The target is a B30.2/SPRY domain-containing protein from Clupeocephala, a group of bony fishes, and the binder is a nanobody.

Target sequence: MWCHLTVSLSSSNLFLFSQHTVKYSCQLTVDTNTINKFLKLSDNNKKVTRVEEDQSYPDHPDRFIWWEQLLCRTGLTGRCYWEVEWRGEVYISVSYRGIRRKVLSNECVFGFNDQSWSLICSDDDGYSVRHDNIETPIWSSSVSHRVSVYVDVDAGTLSFYRVSSDSLIHLHTFNTTFTETLYPGFGFLSFGSSVFLC

Starting nanobody sequence: EVQLVESGGGLVQPGGSLTLSCAASGSSIRYEGLAWYRQAPGKKRELVAGISRAGETHYADSVKGRFTISRDNAKNSVYLQMNSLRAEDTAVYYCAVWDLTRDIRLHWGQGTLVTVSS

The two are predicted to dock like this:
């Protein structure tokens, strides 16, 4: 599976954007100390699946215990781009490292607090985004199981796209000021939901 | 679709103990996190204790060391052991299950009244 899709044959906006996606590609690594015990790692820790069986990870202060979530180890600096293949119902997120892990509260859930931003992807409902517990539905003419994220930390922009065979289709941009280091994260809303780090 | 029924509330003296029970029906609780909340008259409903799917626990500061949450997935039940009760523990206690959906919601039981009075 090709994780860095660069497309453009006919559009100056797509051509300019595809040069940025090649230049700013980031490799993501799952932080295995953060992963919830009901998330299974496979494919050299590049695939994460929400499962019924307790994976018996050791207790850790950084581990999410209430929701099936994880953070990546990759602290984002400058401009970063990555692609994710998803199935089921998932959050594709960025978060400050200090997001809560152990309290039974929305403070732990990506997009439900001011520490995190999410693209919500659903086979049944399409796309939406959430930040600070405000959800905004995103209309798209089709649902693609590959999405991408572009962040410009210094400019304070976070953009989500769906990937179709030859193009990136914009879904949403957050404009804000990032005050702490951002980390990619994923959440899983239904059994069998999965992401693959491209 | 899950239905929750609390029991075990009543009148108890300060320093006493009670065990609250919550029986679930309609679906299994073994895939879910569970919690007890309480609401005193004129106050907001507040978290008392939670227990994760893996059995990990969280307690409000006001009850740490006095209350113990537990679950029995085979009996489809969750319990709250309350020791060293105080007047400020007087409240209606609710069992809840997390329904982690796009709009994160708790499913509630009907509640059971605990009164701590001498």

The site consists mostly of target loops, which present the aromatic Phe38, Trp66, Trp67, Phe112 and Phe191 along with Leu104, Val109 and Leu189. Its charged residues include Lys37, Asp125, Arg130 and Glu135. Numbering runs sequentially along each chain and follows no antibody scheme. All structures and binding changes here are computed, and none is confirmed by measurement. Each variant is made from and compared with the baseline, the best design so far.

## Variant 1: L100I

Leu100, in the binder's CDR3, rests against target Trp67 and Leu189. What is L100I predicted to do to binding?

It leaves predicted binding about unchanged, so the starting design remains the baseline. Ile100 keeps Trp67 but loses Leu189, which suggests some tolerance in the shape of this hydrophobic side chain.

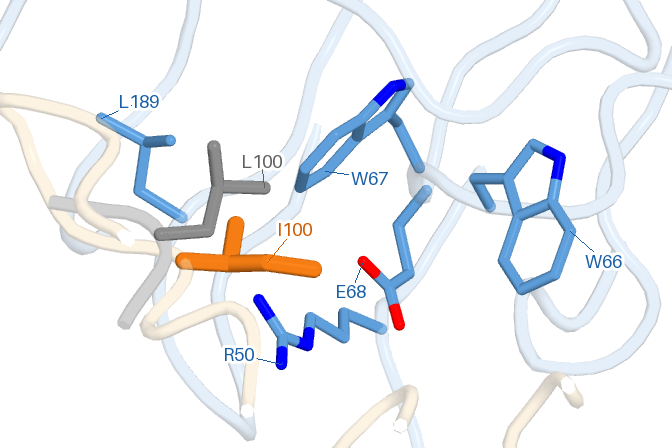
L100I is shown near target Trp66, Trp67 and Leu189, with the old side chain gray, the new one orange and target residues blue. These views use one predicted model apiece and draw its polar contacts as dashes; only those that persist from model to model count as bonds in the text.

## Variant 2: G50W, S52F, R102I, I104E

In CDR2, Gly50 grazes target Trp66 and Leu104, and Ser52 lies against Trp66. In CDR3, Arg102 forms salt bridges with target Asp125 and Glu135 and a hydrogen bond to Ser128, while Ile104 meets target Val109 and Phe112. True or false: these mutations would cost the binder some predicted binding?

True, and the computed loss is large. The variant cannot be placed reliably on the target. Crowding near Trp66 or a charge against hydrophobic residues could be responsible, but no single mutation can be blamed.

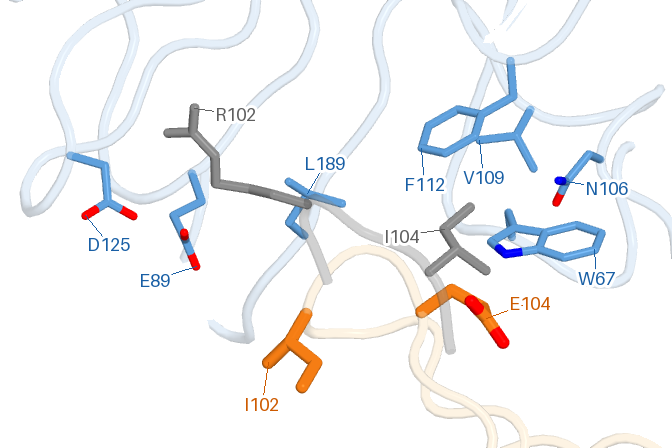
I104E and R102I are overlaid on the baseline pose near target Val109, Phe112 and Asp125.

## Variant 3: S52D

Here only binder Ser52, the neighbor of target Trp66, changes. Does S52D improve predicted affinity?

No, predicted affinity drops sharply, and no dependable complex emerges. A likely reason is that aspartate is costly to strip of water beside an aromatic ring, where a small, neutral serine fits.

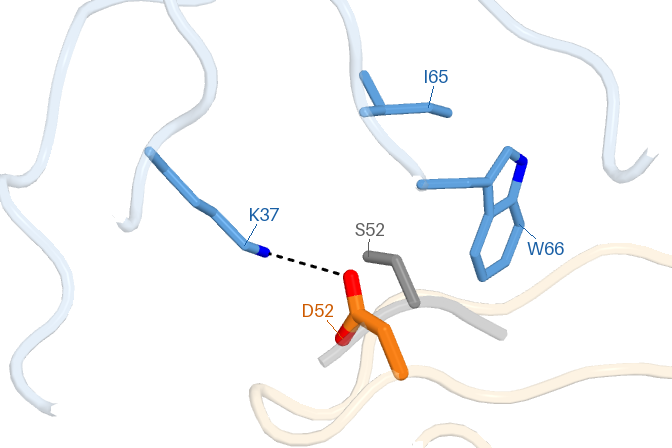
S52D is shown with target Lys37, Ile65 and Trp66.

## Variant 4: Y31E, G50E, I51V, L100D

Tyr31 in CDR1 contacts target Glu52 and Phe191. Binder Gly50 and Ile51 brush target Trp66, and binder Leu100 meets target Trp67 and Leu189. Following these mutations, how does the binder compare with the baseline?

It is predicted to bind far worse, and its position on the target is uncertain. Placing carboxylates beside largely hydrophobic surfaces is a plausible cause, although their effects cannot be separated.

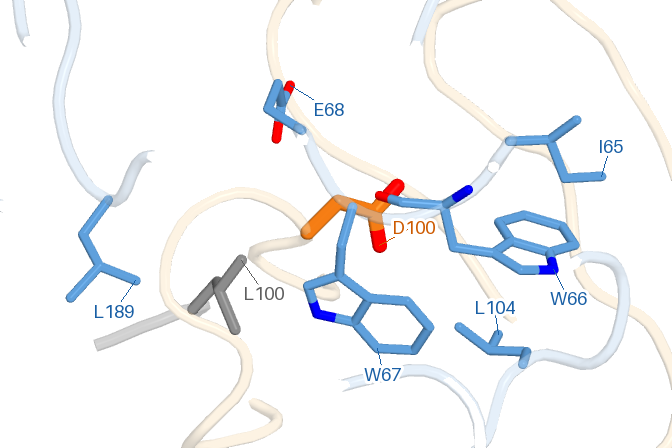
L100D is overlaid on the baseline pose near target Trp67, Glu68 and Leu189.

## Variant 5: G50A, I51Y, E56L, T101A

Binder Gly50 and Ile51 lie just within reach of target Trp66. Binder Glu56 pairs with target Lys37, touches Ile65 and sits near the like-charged Asp59. Thr101 in CDR3 has no steady partner. Would one anticipate weaker binding from this variant?

Yes, much weaker binding is predicted, with no trustworthy binding arrangement. Losing the Lys37 salt bridge or reshaping CDR2 with larger side chains might each contribute.

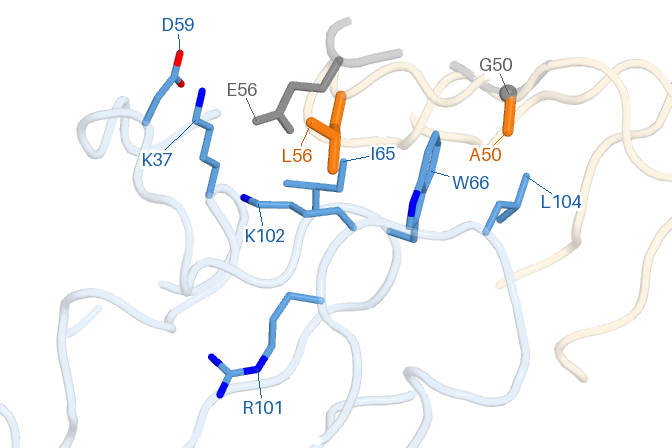
E56L and G50A are overlaid on the baseline pose near target Lys37, Ile65 and Trp66.

## Variant 6: A54Y

Ala54 in CDR2 sits against target Phe38. Is A54Y better, worse or a tie?

Worse, by a wide predicted margin, and the variant finds no convincing placement. Although aromatic rings can stack favorably, the space beside Phe38 probably suits a methyl group better than a tyrosine ring.

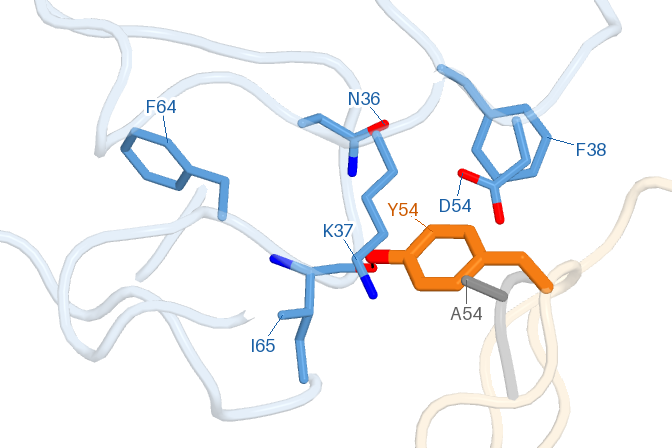
A54Y is shown with target Lys37, Phe38 and Ile65.

## Variant 7: G33V

The baseline is still the starting design, whose Gly33 in CDR1 makes no lasting target contact. What is G33V expected to do to binding?

It greatly enhances predicted binding and is carried forward. Val33 nestles against target Trp66 and Leu104, and binder Arg102 gains contact with target Ile120. Valine probably fills a gap left by glycine, burying hydrophobic surface on both partners.

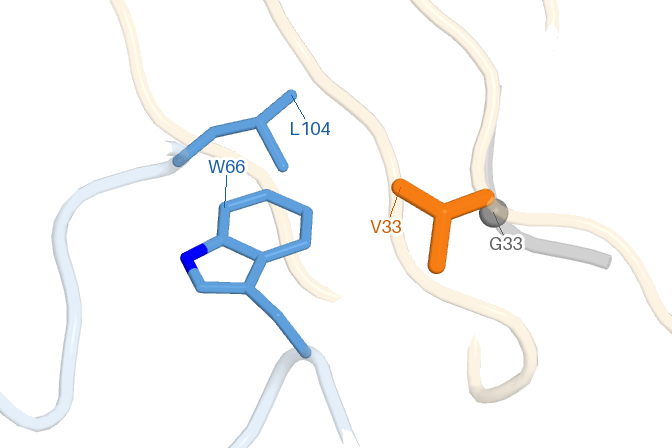
G33V is shown with target Trp66 and Leu104.

## Variant 8: D99K

Asp99 in CDR3 has no steady contact with the target. True or false: D99K would weaken predicted binding?

False; predicted binding improves, and Lys99 joins the baseline. The lysine has no steady partner either, so its own contacts do not explain the gain. However, binder Val33 now reaches target Trp67, binder Leu100 adds target Val109 and Phe112, and binder Asp103 is no longer close to target Glu135. The charge reversal may act indirectly, by changing how CDR3 settles.

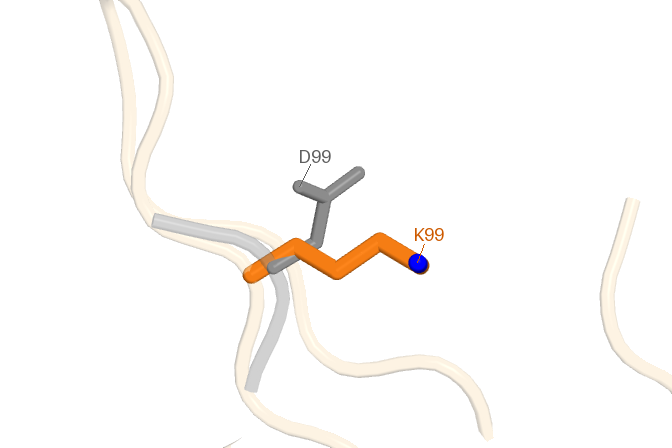
D99K is shown, with no target residue near enough to draw.

## Variant 9: D103L

Asp103 in CDR3 forms a salt bridge with target Arg130. Does D103L raise the computed affinity?

No, computed affinity holds steady, and the baseline keeps Asp103. Leu103 only skims target Phe112, Arg130 and Glu135, while binder Arg53 picks up target Phe191. The salt bridge appears dispensable, perhaps because water competes for its charges.

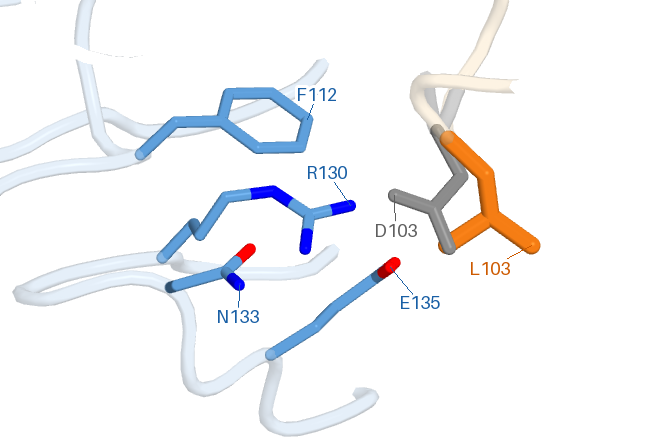
D103L is shown with target Phe112, Arg130 and Glu135.

## Variant 10: R53V, H58E, R102K, I104L

Binder Arg53 touches target Phe38, pairs with Glu68 and hydrogen-bonds to the Trp66 backbone, close to the like-charged Arg50. Binder His58 lies against target Trp66 and Val103. Binder Arg102 engages target Ile120, Asp125, Ser128, Arg130 and Glu135, and binder Ile104 meets target Asn106, Val109 and Phe112. After these mutations, how does binding compare with the baseline?

The variant is predicted to bind better and becomes the baseline. Val53 keeps Phe38 without placing a positive charge near Arg50. Glu58 keeps Trp66 and hydrogen-bonds to the backbone of target Leu104. The binder's own Leu104 contacts target Trp67, Asn106 and Phe112, while Lys102 retains only a hydrogen bond from its backbone to Arg130. Elsewhere, binder Glu56 gains packing against target Lys37, binder Tyr31 loses a hydrogen bond to target Glu52, and binder Asp103 again approaches target Glu135. The new contacts may outweigh the lost salt bridges, but the credit belongs to the set.

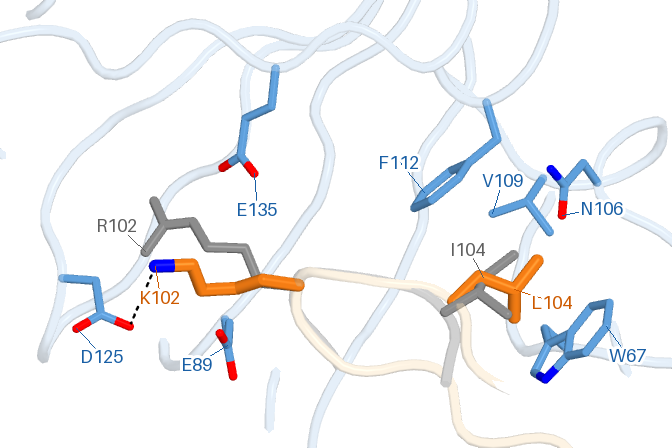
R102K and I104L are shown with target Trp67, Asn106, Phe112, Asp125 and Glu135.

## Variant 11: G50E, A54G, T101R, L104N

Binder Gly50 lightly touches target Trp66 and Leu104, as binder Thr101 now does target Tyr91 and Leu189. Binder Ala54 rests on target Phe38, and binder Leu104 on target Trp67, Asn106 and Phe112. Would one expect this variant to bind less well?

Yes, far weaker binding is expected, and the modelled complex is too uncertain to interpret. The set trims nonpolar contacts and adds charges near hydrophobic residues, either of which could hurt.

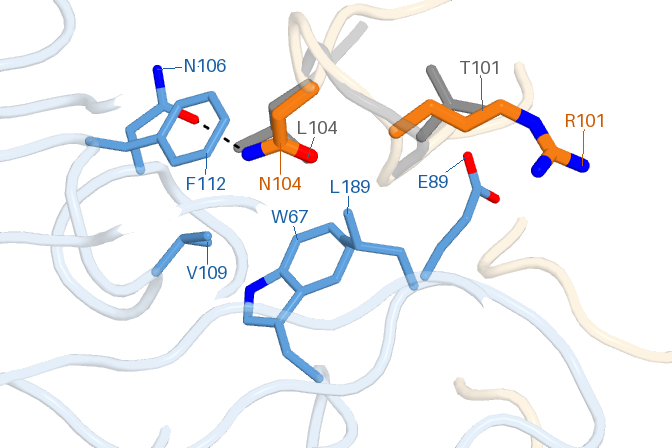
L104N and T101R are shown with target Trp67, Asn106, Phe112 and Leu189.

## Variant 12: Y31W, G50T, E58L, L100F

Binder Tyr31 contacts target Glu52 and Phe191. Binder Gly50 grazes target Trp66 and Leu104, which binder Glu58 engages by packing and a hydrogen bond, respectively. Binder Leu100 sits among target Trp67, Val109, Phe112 and Leu189. Is this variant better, worse or a tie?

Worse in predicted binding, so the baseline stands. Trp31 keeps the same partners and Thr50 presses on Trp66 and Leu104, but Leu58 loses the hydrogen bond. Phe100 trades Val109 and Phe112 for target Glu68, Gln69 and Tyr91. Binder Glu56 and Trp98 also lose packing against target Lys37 and Ser105, respectively. The missing bond and shifted packing may both matter.

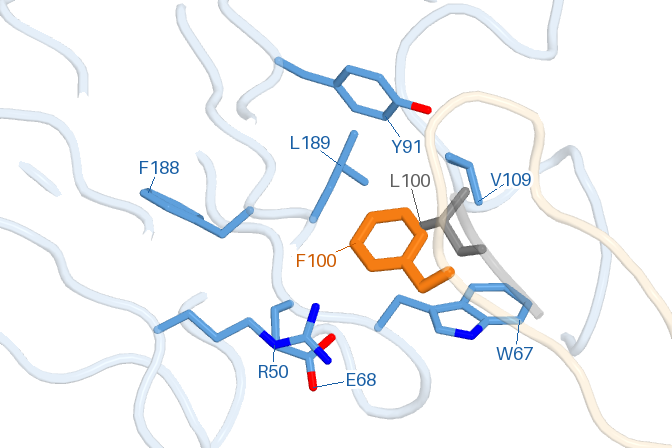
L100F is shown with target Trp67, Glu68, Tyr91, Val109 and Leu189.

## Variant 13: T101V

Binder Thr101 makes only glancing contact with target Tyr91 and Leu189. What does T101V do to modelled binding?

Modelled binding is essentially unchanged, and Thr101 stays. Valine merely brushes Leu189, suggesting that the threonine hydroxyl contributes little.

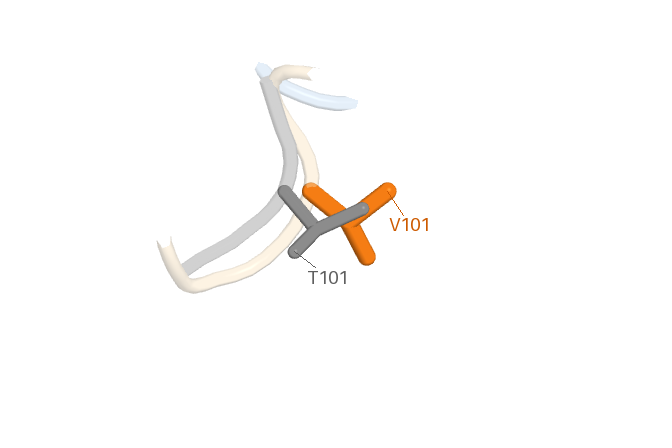
T101V is shown, with no target residue near enough to draw.

## Variant 14: I51L

Binder Ile51 scarcely reaches target Trp66. True or false: I51L would cost some predicted binding?

False; predicted binding is retained, and the baseline keeps Ile51. Leucine touches Trp66 just as lightly, consistent with a conservative swap at a marginal contact. Binder Asp103 is no longer near target Glu135, without evident benefit.

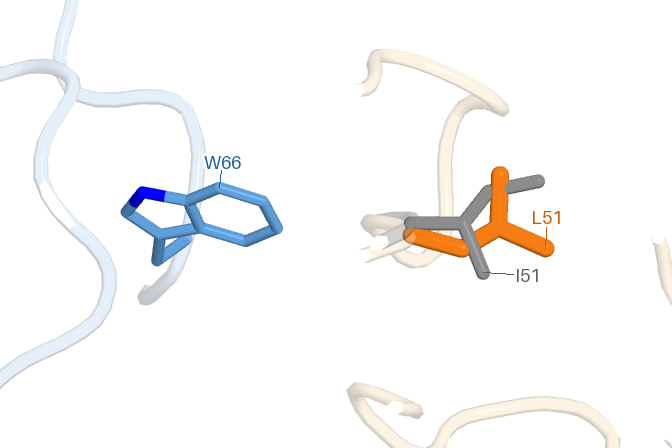
I51L is shown with target Trp66.

## Variant 15: Y31W

Binder Tyr31 lies against target Glu52 and Phe191. Does Y31W alone improve predicted affinity?

No, predicted affinity is steady, so Tyr31 remains. Tryptophan keeps those partners and adds target Phe38, showing that extra contact need not bring a gain. This mutation alone is therefore unlikely to explain variant 12.

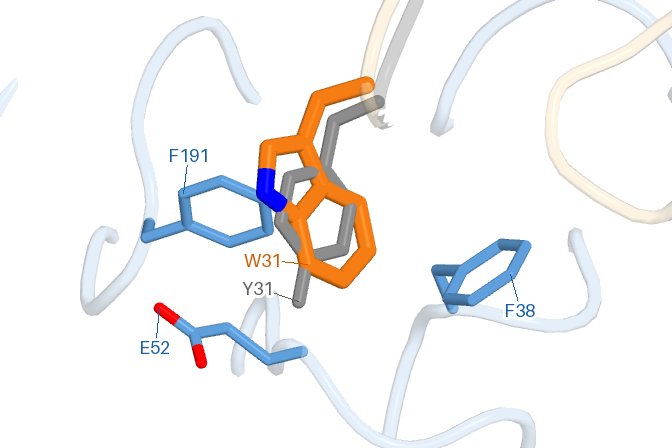
Y31W is shown with target Phe38, Glu52 and Phe191.

## The best design and its interface

The best design is variant 10, which carries G33V, R53V, H58E, D99K, R102K and I104L. It is predicted to bind far better than the start, with a confidently modelled interface.

Final sequence: EVQLVESGGGLVQPGGSLTLSCAASGSSIRYEVLAWYRQAPGKKRELVAGISVAGETEYADSVKGRFTISRDNAKNSVYLQMNSLRAEDTAVYYCAVWKLTKDLRLHWGQGTLVTVSS

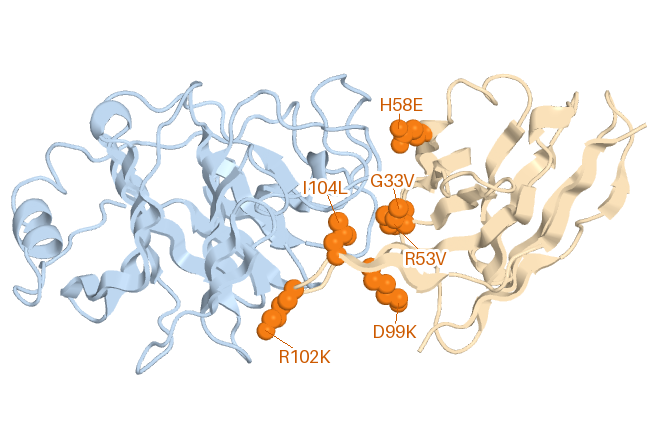
The whole final complex shows the target in pale blue and the binder in pale orange, with side chains that differ from the start as orange spheres.

The predictions favor hydrophobic coverage of target Trp66, Trp67, Leu104 and Phe112, shared among binder Val33, framework Leu47, Trp98, Leu100 and Leu104. Val33 has the strongest individual support, and lysine is preferred to aspartate at binder position 99. In CDR2, they favor a small neutral residue at 52, and compact nonpolar ones at 53 and 54 against target Phe38. Binder Glu56 and Glu58 supply polar links to target Lys37 and the Leu104 backbone. The mutations at binder positions 53, 58, 102 and 104 are supported only as a group.

There is latitude for tyrosine or tryptophan at binder position 31, conservative swaps at 51, 100 and 101, and loss of the salt bridge at 103. The predictions argue against aspartate at 52 and tyrosine at 54. Less certainly, since these occur only in combinations, they disfavor replacing Gly50 or putting acidic or polar side chains at 100 and 104.